# Designing a nanobody against a phage integrase central domain-containing protein

The target is a phage integrase central domain-containing protein from Orbaceae, possibly just one domain of it: MKQGIDPQVHKAELEQRKQYEIISTFKKVATDWFKVKSSKGLIEITLKGIWNSLELHIFPYIGNSSIFKIKAKDFTKVMEPLRANGKLETIKRLCQRINEIMFML

The starting binder is a nanobody, numbered sequentially like the target: EVQLVESGGGLVQAGGSLRLSCAASGFTGRIRFAYWYRQAPGKEREWVAAILSDDVEIYADSVKGRFTISRDNSKNTVYLQMNSLKPEDTAVYYCNVTEFLGGDDYYDYWGQGTQVTVSS

Structure prediction before any mutation:
């Protein structure tokens, strides 16, 4: 008996991938990142501060965007108010953790 | 002055349930982060559950599906519902609450703990 690709199975696989990309928002991945960091011991105050900064400065703008669609320019745009206010150390801390979050995939 | 008071601990048989409460008094801000930790005799303190800003919940793998953290902002109280308790859940349970005043300013508070003992 010859096995072929069932069109219904192929369609289901494409839809599953599409849903995965939709639900893989930046905030969802950041939440997974936070859990991984937390599982390595006591949750340090520095880690809580980073999450608070993400909530204040990043999540309102791109937290619900698919992480597969976010480009470097999107982060640059979101951080412009911080740069305009001279918050360079905050930008440095955020960029470090954003890179960690992006490499979770 | 901020005080955290844990309650609801005690002795329970394996398979049973307990609900821990952590009441915060003297709080001038909003609870942003709340955590439950536990420490068994001879072991390091480990986190158990957290409720983050926007009510995101995360759990240690050892308690996922059995424990539920929740928050009642009207009472400044955090809860830990513990179901299907096992002897290895025996520990002193600590509440930790972090208040952010704005920007990067914060206060971090710990309770004195409540004993949970699960008998087989």
């Amino acid at each position: 008996m010859k096995q072929g690709i069932d069109p219904q199975v192929h369609k289901a696989e494409l839809e599953q991938r599409k849903q995965y990309e939709i639900i893989s928002t930046f905030k969802k991945v950041a939440t997974d990142w936070f859990k991984v960091k937390s599982s390595k011991g006591l949750i340090e105050i520095t880690l809580k501060g980073i999450w608070n900064s993400l909530e204040l400065h990043i999540f309102p703008y791109i937290g619900n965007s698919s992480i597969f669609k976010i480009k470097a320019k999107d982060f640059t745009k979101v951080m412009e108010p911080l740069r305009a206010n001279g918050k360079l150390e905050t930008i440095k801390r955020l960029c470090q953790r954003i890179n960690e979050i992006m490499f979770m995939l | 002055e901020v005080q955290l008071v844990e309650s609801g601990g005690g002795l329970v048989q394996a398979g049973g349930s307990l609900r821990l409460s952590c009441a915060a008094s003297g709080f001038t801000g909003r609870i942003r982060f709340a955590y439950w930790y536990r420490q068994a005799p001879g072991k390091e303190r480990e986190w158990v559950a957290a409720i983050l800003s926007d009510d995101v919940e995360i759990y240690a793998d050892s308690v996922k599906g059995r424990f539920t953290i929740s928050r009642d902002n009207s009472k400044n109280t955090v809860y830990l519902q513990m179901n299907s308790l096992k002897p290895e859940d025996t520990a002193v349970y600590y509440c930790n609450v972090t208040e952010f005043l704005g920007g990067d300013d914060y206060y971090d508070y710990w309770g004195q703990g409540t004993q949970v003992t699960v008998s087989s």

All structures and binding changes here are computed predictions, not laboratory measurements.

## Around the target's Lys48, Ile45 and Phe34

Problem: With the starting binder as the reference, is predicted binding lower or higher after p.Asn96Arg?

Solution: Much lower. In the reference, Asn96 of the binder's CDR3 loop hydrogen-bonds to target Lys48. With arginine, the model cannot place the binder reliably. A long, positive side chain probably suits a lysine neighbour far less than a small, neutral amide does.

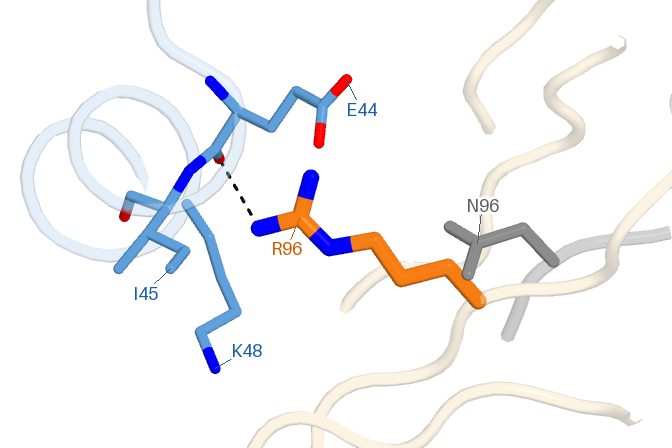
Binder p.Asn96Arg near target Glu44, Ile45 and Lys48, with the old side chain gray, the new one orange and target residues blue. Only one of the repeated predictions is pictured each time, with dashes for its possible hydrogen bonds; the description keeps to bonds found in a majority of the models.

Problem: Would the p.Tyr35Met mutant be expected to lose grip on the target?

Solution: No, its predicted grip stays about the same. Binder Tyr35, in CDR1, rests against target Ile43 and Lys48. Methionine keeps both contacts and reaches target Phe34, while binder Phe33 loses touch with target Asn52. A flexible hydrophobic chain seems able to replace the ring here, but the reference keeps tyrosine.

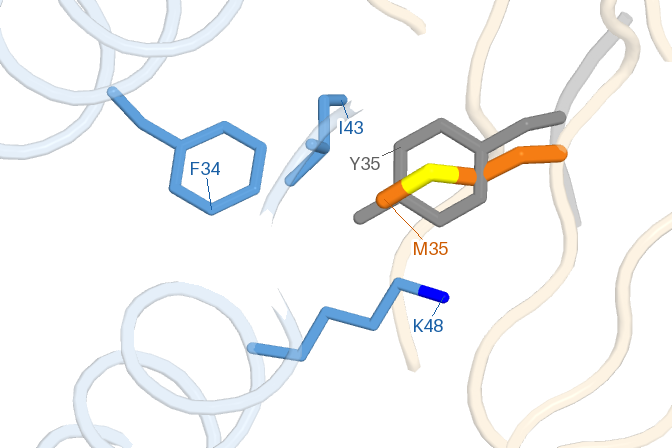
Binder p.Tyr35Met with target Phe34, Ile43 and Lys48.

Problem: Could you check whether p.Thr98Trp makes a better predicted binder than the reference?

Solution: No, it makes a far poorer one. Binder Thr98, in CDR3, both touches target Lys48 and hydrogen-bonds to it. The mutant has no dependable modelled complex. Tryptophan removes the hydroxyl and probably needs more room than this spot offers.

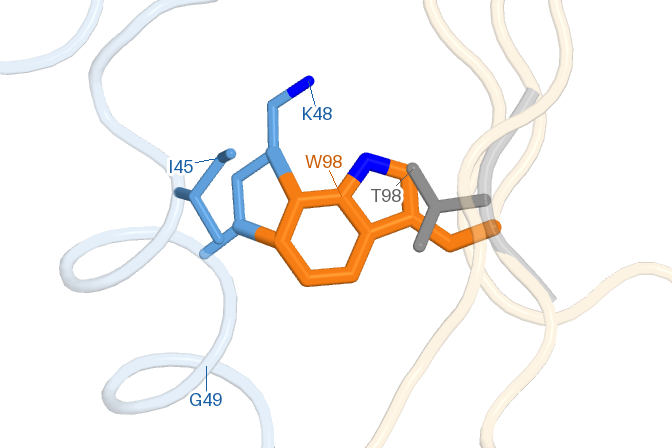
Binder p.Thr98Trp with target Ile45, Lys48 and Gly49.

Problem: True or false: p.Ile58Tyr would boost the binder's predicted affinity.

Solution: False; predicted affinity falls sharply. Binder Ile58, in CDR2, lies against Phe34 and Lys35 on a target helix. With tyrosine, the docking becomes uncertain, perhaps because a long ring cannot fit where the compact, branched chain sits.

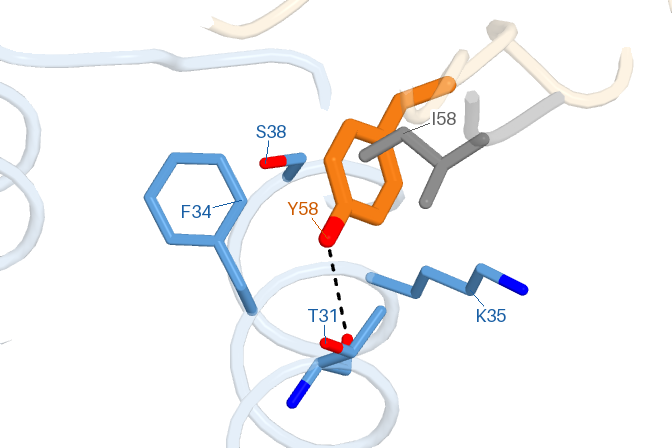
Binder p.Ile58Tyr with target Thr31, Phe34, Lys35 and Ser38.

Problem: Is the binder predicted to bind better with p.Tyr106Glu?

Solution: No, much worse. The ring of binder Tyr106, in CDR3, covers target Ile45, and the mutant yields no trustworthy arrangement of the two proteins. Charged glutamate is plausibly a poor cover for that hydrophobic side chain.

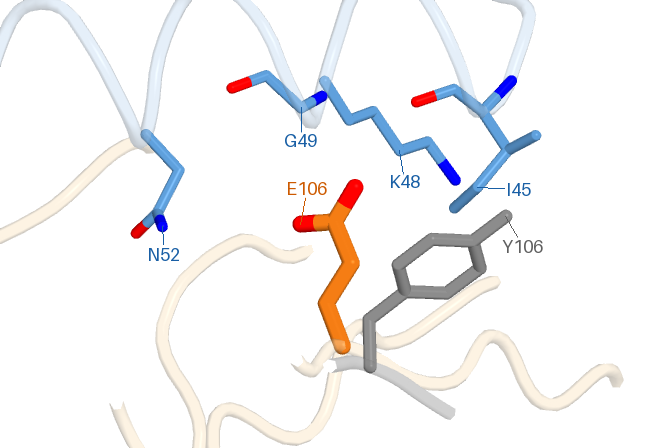
Binder p.Tyr106Glu, laid onto the reference pose, with target Ile45, Lys48, Gly49 and Asn52.

Problem: Is predicted binding lower or higher after p.Ile58Asn, p.Thr98Leu and p.Tyr106Val together?

Solution: Far lower, with no clear binding mode. Asparagine brings polarity to the contact with target Phe34, leucine cannot hydrogen-bond to target Lys48, and valine offers target Ile45 less surface. Any of these could matter, and the starting design remains the reference.

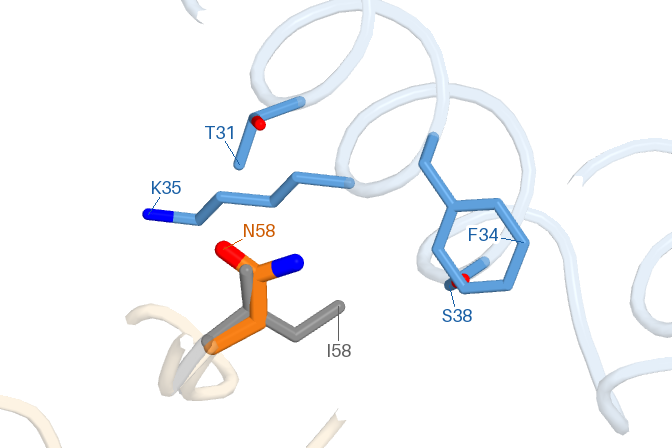
Binder p.Ile58Asn, laid onto the reference pose, with target Thr31, Phe34, Lys35 and Ser38.

## CDR2 and the target's Trp51 and Glu55

Problem: Would a mutant carrying p.Leu52Ile, p.Ser53Gly and p.Asp54Tyr be expected to lose grip?

Solution: No, its predicted grip tightens, and it becomes the reference. Like the leucine before it, binder Ile52 sits against target Phe34 and Trp51, and it adds a backbone hydrogen bond to Trp51. Binder Gly53 gives up serine's hydrogen bond to target Glu55 and only grazes the surface.

Binder Asp54 pairs with target Lys27 in the starting design, but lies close to the equally negative target Glu55. Its replacement, Tyr54, leans on that glutamate and makes a backbone hydrogen bond to it. Binder Asp55 takes over both the salt bridge and the awkward proximity. Binder Val56 also meets target Trp51, while binder Asp108 leaves target Ile45. The loop appears to reseat itself, and this mutant alone cannot show which mutation is responsible.

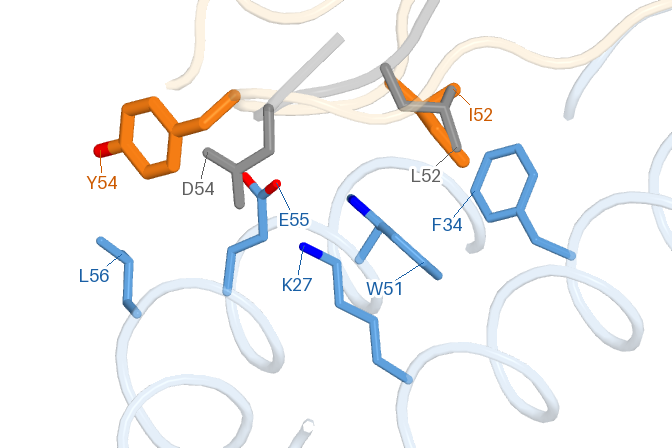
Binder p.Leu52Ile and p.Asp54Tyr with target Lys27, Phe34, Trp51, Glu55 and Leu56.

Problem: Could you check whether p.Gly53Ser improves predicted binding over the new reference?

Solution: No, this is a far poorer binder in the model. Where glycine hardly reaches target Trp51 and Glu55, serine hydrogen-bonds to both, and binder Tyr54 gains contact with target Lys27. However, the backbone hydrogen bonds involving binder Ile52 and Tyr54 disappear, as does the contact between binder Phe33 and target Lys48. Glycine probably lets this version of the loop adopt a shape worth more than serine's extra bonds.

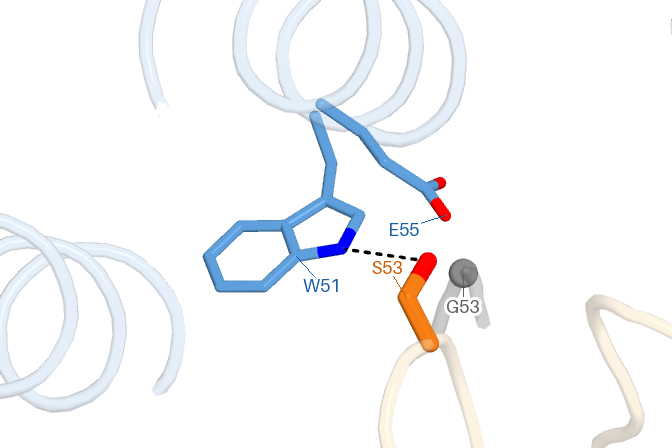
Binder p.Gly53Ser with target Trp51 and Glu55.

Problem: True or false: p.Ile52Thr would raise predicted affinity.

Solution: False; it drops steeply. Binder Ile52 nestles against target Phe34 and Trp51, whereas the threonine mutant finds no convincing pose. Threonine is also branched, but is smaller and more polar, suggesting that these aromatic rings need a fuller hydrophobic partner.

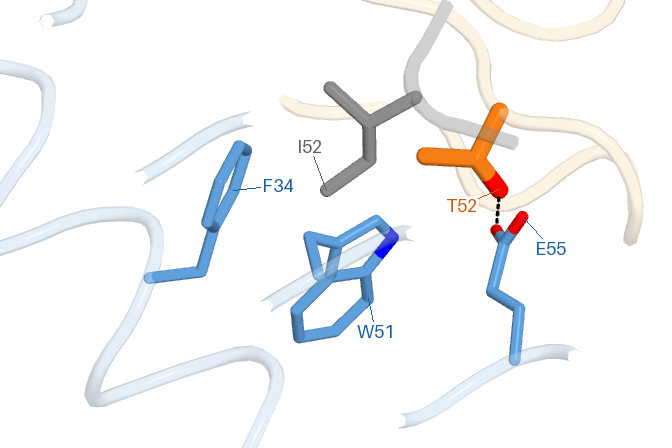
Binder p.Ile52Thr with target Phe34, Trp51 and Glu55.

Problem: Does the model have the binder binding better with p.Arg32Tyr, p.Gly53Leu and p.Tyr54Gly?

Solution: No, far worse, and its placement is unresolved. Binder Arg32, in CDR1, hydrogen-bonds to target Asn52 and forms a salt bridge with target Glu55, a charge pairing tyrosine cannot make. Leucine may crowd position 53, and glycine at 54 removes the ring lying on that glutamate. Their effects cannot be separated.

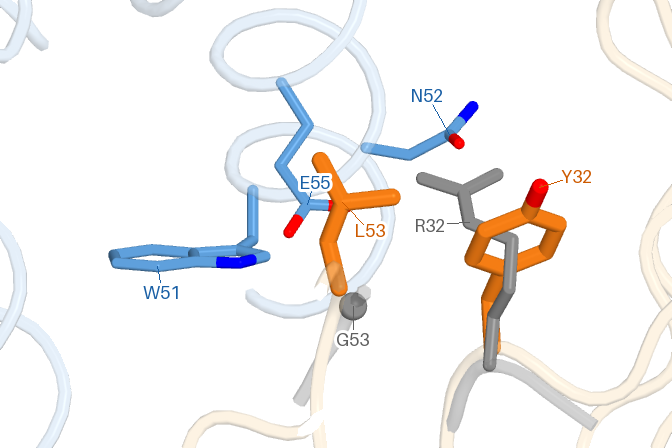
Binder p.Gly53Leu and p.Arg32Tyr, laid onto the reference pose, with target Trp51, Asn52 and Glu55.

Problem: Is predicted binding lower or higher after p.Tyr54Arg?

Solution: Higher, so this mutant becomes the reference. Binder Arg54 keeps the backbone hydrogen bond to target Glu55 but loses tyrosine's packing. No salt bridge appears, though a positive charge may ease the repulsion between binder Asp55 and target Glu55.

Farther away, binder Tyr35 and Trp47 gain hydrogen bonds to target Ser38 and Ser39, respectively. Binder Trp47 leaves target Ile43, binder Phe100 leaves target Ile45, and binder Ile52 loses its backbone bond to target Trp51, so that bond seems dispensable.

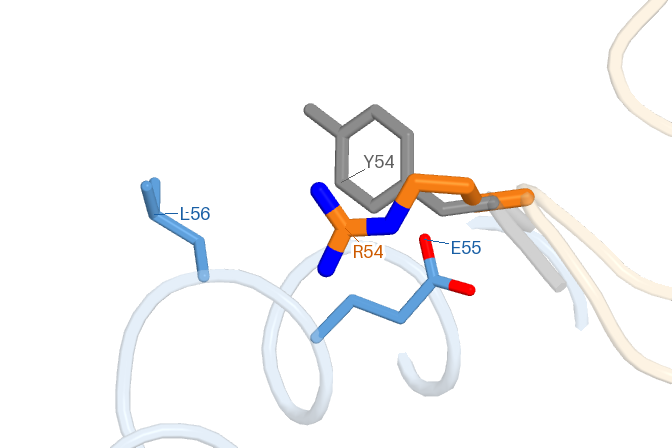
Binder p.Tyr54Arg with target Glu55 and Leu56.

## CDR3 beside the target's Lys48 and Asn52

Problem: On this reference, would p.Thr98Trp be expected to loosen the binder's grip?

Solution: Yes, the predicted grip loosens greatly. Binder Thr98 still touches and hydrogen-bonds to target Lys48, and tryptophan again leaves the complex ill-defined. The need for a small polar residue seems to persist despite the changes in CDR2.

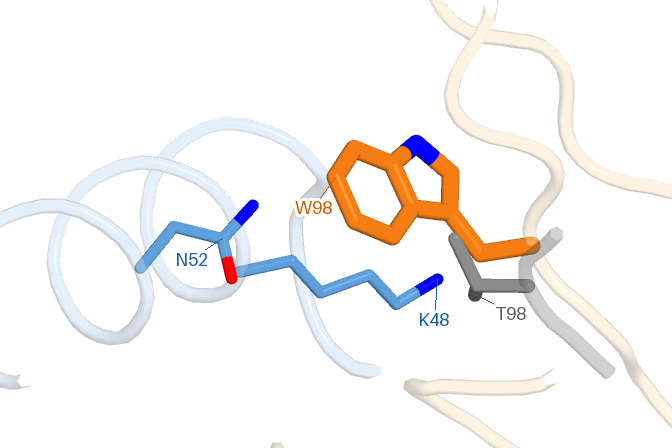
Binder p.Thr98Trp with target Lys48 and Asn52.

Problem: Could you check whether the p.Phe100Trp mutant is predicted to outdo the reference?

Solution: Yes, it is the better predicted binder and becomes the reference. Binder Phe100 rests on target Asn52, which tryptophan only brushes. Binder Trp47 also loses hydrogen bonds to target Ser39 and the backbone of target Ser38. These contacts do not explain the gain.

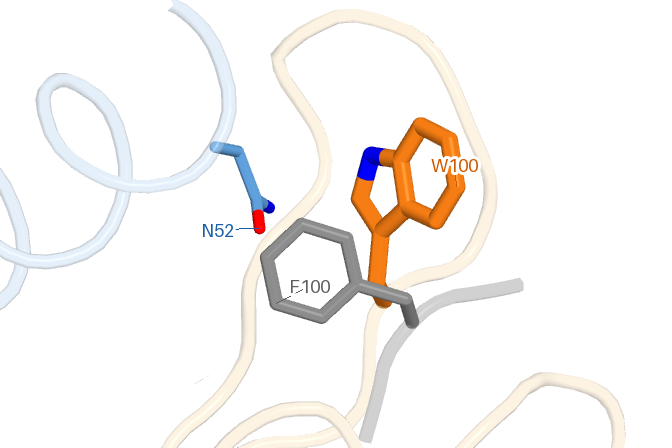
Binder p.Phe100Trp with target Asn52.

## CDR2 and its neighbouring loops

Problem: True or false: p.Ile52Lys, p.Asp55Tyr and p.Tyr106Ser together would boost predicted affinity.

Solution: False; it falls heavily, and the model settles on no reliable complex. Lysine puts a charge beside target Phe34 and Trp51, and tyrosine cannot keep binder Asp55's salt bridge to target Lys27. Serine removes binder Tyr106, which now spans target Ile45, Gly49 and Asn52 and hydrogen-bonds to the last. Each is a plausible cause.

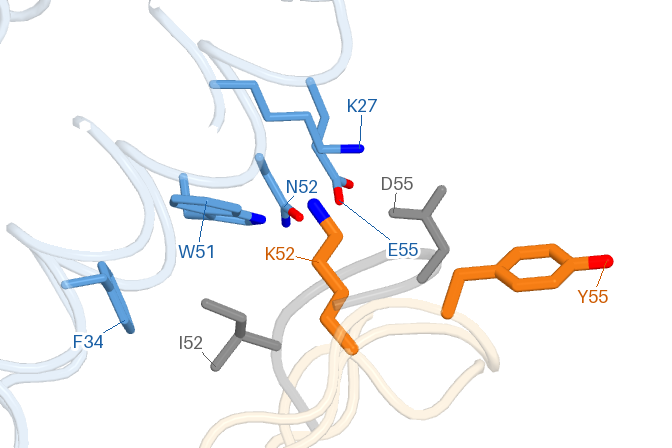
Binder p.Ile52Lys and p.Asp55Tyr, laid onto the reference pose, with target Lys27, Phe34, Trp51, Asn52 and Glu55.

Problem: Is the binder expected to bind better with p.Ile52Leu?

Solution: No, about the same, so isoleucine stays. Leucine touches the same target rings, Phe34 and Trp51, and binder Val56 picks up target Thr31. Hydrophobic bulk seems to count for more than branching, which suggests that p.Leu52Ile contributes little to the earlier triple mutant's gain.

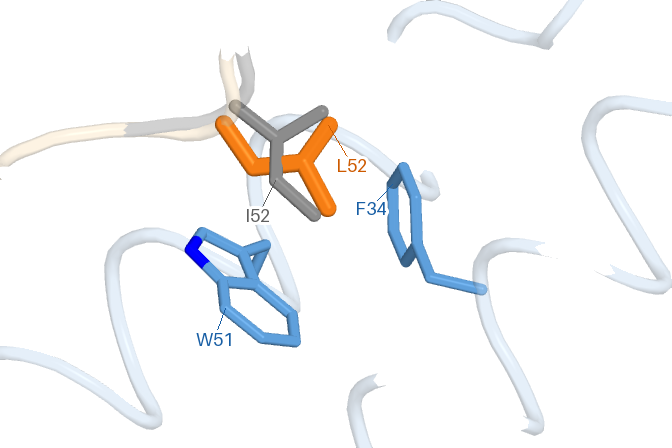
Binder p.Ile52Leu with target Phe34 and Trp51.

Problem: Is predicted binding lower or higher after p.Tyr35Phe, p.Asp55Pro and p.Tyr106Arg?

Solution: Much lower, with no credible docking. Phenylalanine lacks the hydroxyl with which binder Tyr35 can bond to target Ser38, although methionine's earlier tolerance cautions against blaming that. Proline removes the charge pairing with target Lys27 and constrains CDR2. Arginine replaces the ring over target Ile45 with a charged chain. No single culprit can be named.

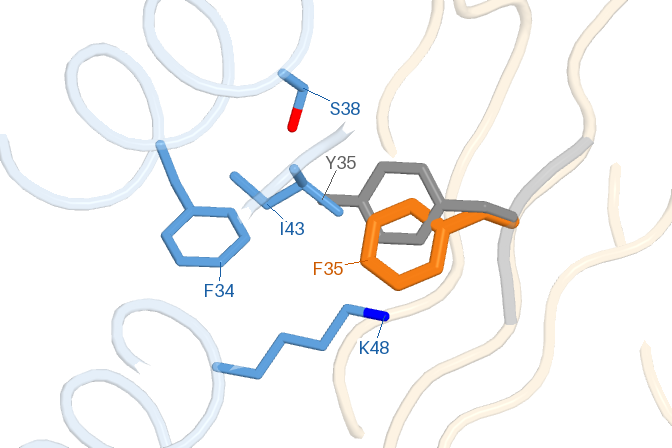
Binder p.Tyr35Phe, laid onto the reference pose, with target Phe34, Ser38, Ile43 and Lys48.

Problem: Would p.Ile52Lys, p.Gly53Tyr and p.Asp55His together be expected to cost the binder grip?

Solution: Yes, a great deal of predicted grip, and the pose is uncertain. The mutations bring a charge to target Phe34 and Trp51, add bulk near target Glu55, and remove the acidic partner of target Lys27. Any or all could unseat CDR2.

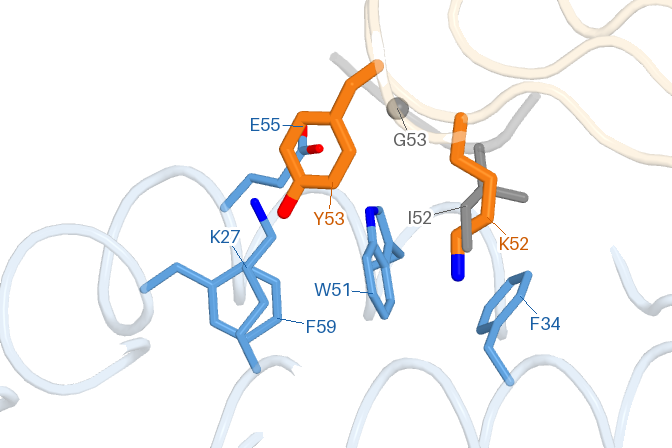
Binder p.Ile52Lys and p.Gly53Tyr, laid onto the reference pose, with target Lys27, Phe34, Trp51, Glu55 and Phe59.

Problem: Could you check whether p.Gly53Tyr alone gives a better predicted binder?

Solution: No, a much poorer one. Binder Gly53 only skims target Trp51 and Glu55, yet tyrosine is enough to leave the binder without a well-defined position. Together with the serine result, this suggests that the loop needs glycine's small size or backbone freedom.

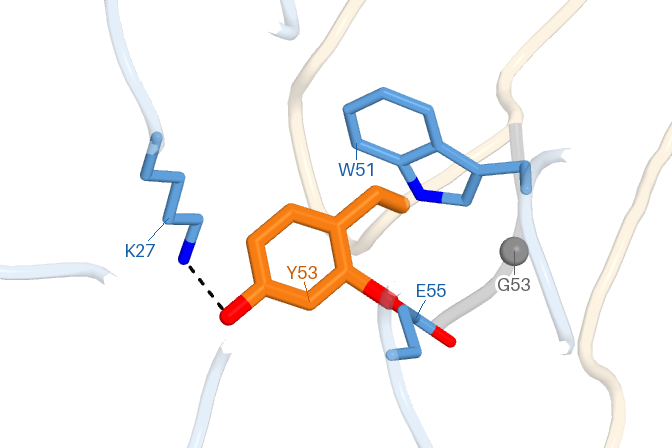
Binder p.Gly53Tyr with target Lys27, Trp51 and Glu55.

Problem: True or false: p.Arg54Asp would increase predicted affinity.

Solution: False; it decreases sharply, and arginine stays. Aspartate keeps the backbone hydrogen bond to target Glu55 and presses against that residue, bringing two negative charges together. Binder Trp100 gains contact with target Lys48 and Gly49, but binder Tyr35 and Trp47 lose target Ser38 and Ser39, respectively. Repulsion is the likely cause, consistent with arginine outperforming neutral tyrosine here.

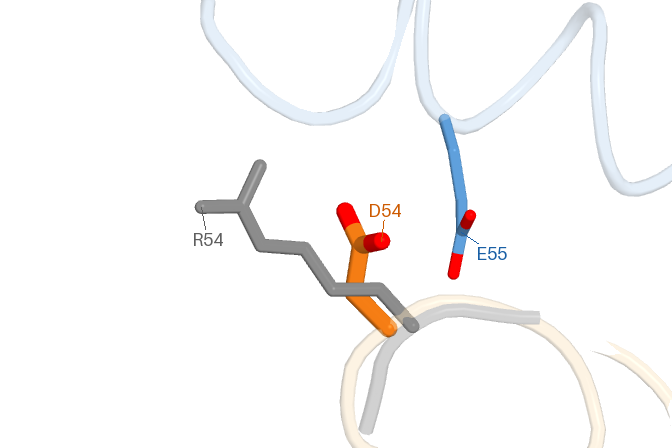
Binder p.Arg54Asp with target Glu55.

## The whole interface

The best design overall carries p.Leu52Ile, p.Ser53Gly, p.Asp54Arg and p.Phe100Trp. It is predicted to bind far better than the starting nanobody, with a confidently modelled interface.

Its sequence is: EVQLVESGGGLVQAGGSLRLSCAASGFTGRIRFAYWYRQAPGKEREWVAAIIGRDVEIYADSVKGRFTISRDNSKNTVYLQMNSLKPEDTAVYYCNVTEWLGGDDYYDYWGQGTQVTVSS

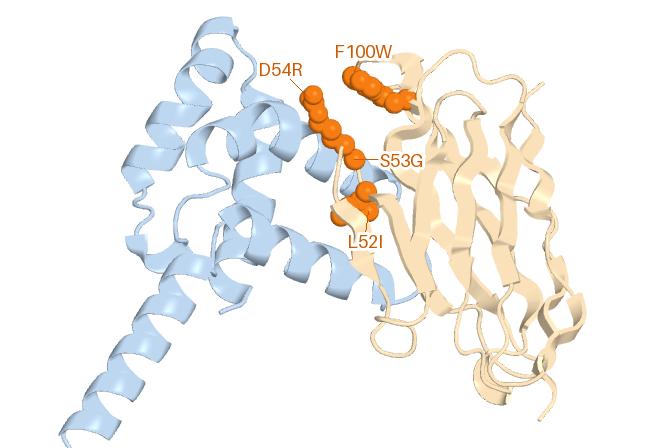
The final complex, with the target pale blue, the binder pale orange and side chains that differ from the start as orange spheres.

Against target Phe34, Trp51 and Lys35, the predictions favor medium-sized hydrophobic side chains: isoleucine or leucine at binder position 52 and isoleucine at 58. Near target Glu55, they favor glycine at binder 53 and arginine at 54. Binder Arg32 and Asp55 supply salt bridges to target Glu55 and Lys27, respectively, though neither is tested alone.

Around target Lys48, they favor the binder's small polar Asn96 and Thr98, alongside a salt bridge from binder Asp108. Tyrosine at binder 106 suits target Ile45, and tyrosine or, on the starting design, methionine serves at 35. Tryptophan is preferred at binder 100 for unclear reasons. The binder's framework residues Tyr37, Arg45 and Trp110 meet target Leu42, while its Trp47 and Asp61 meet target Lys35; all remain untested.

The predictions argue against arginine at binder 96, large rings at 58 or 98, threonine at 52, a side chain at 53 in the reshaped loop, and negative charge at 54 or 106.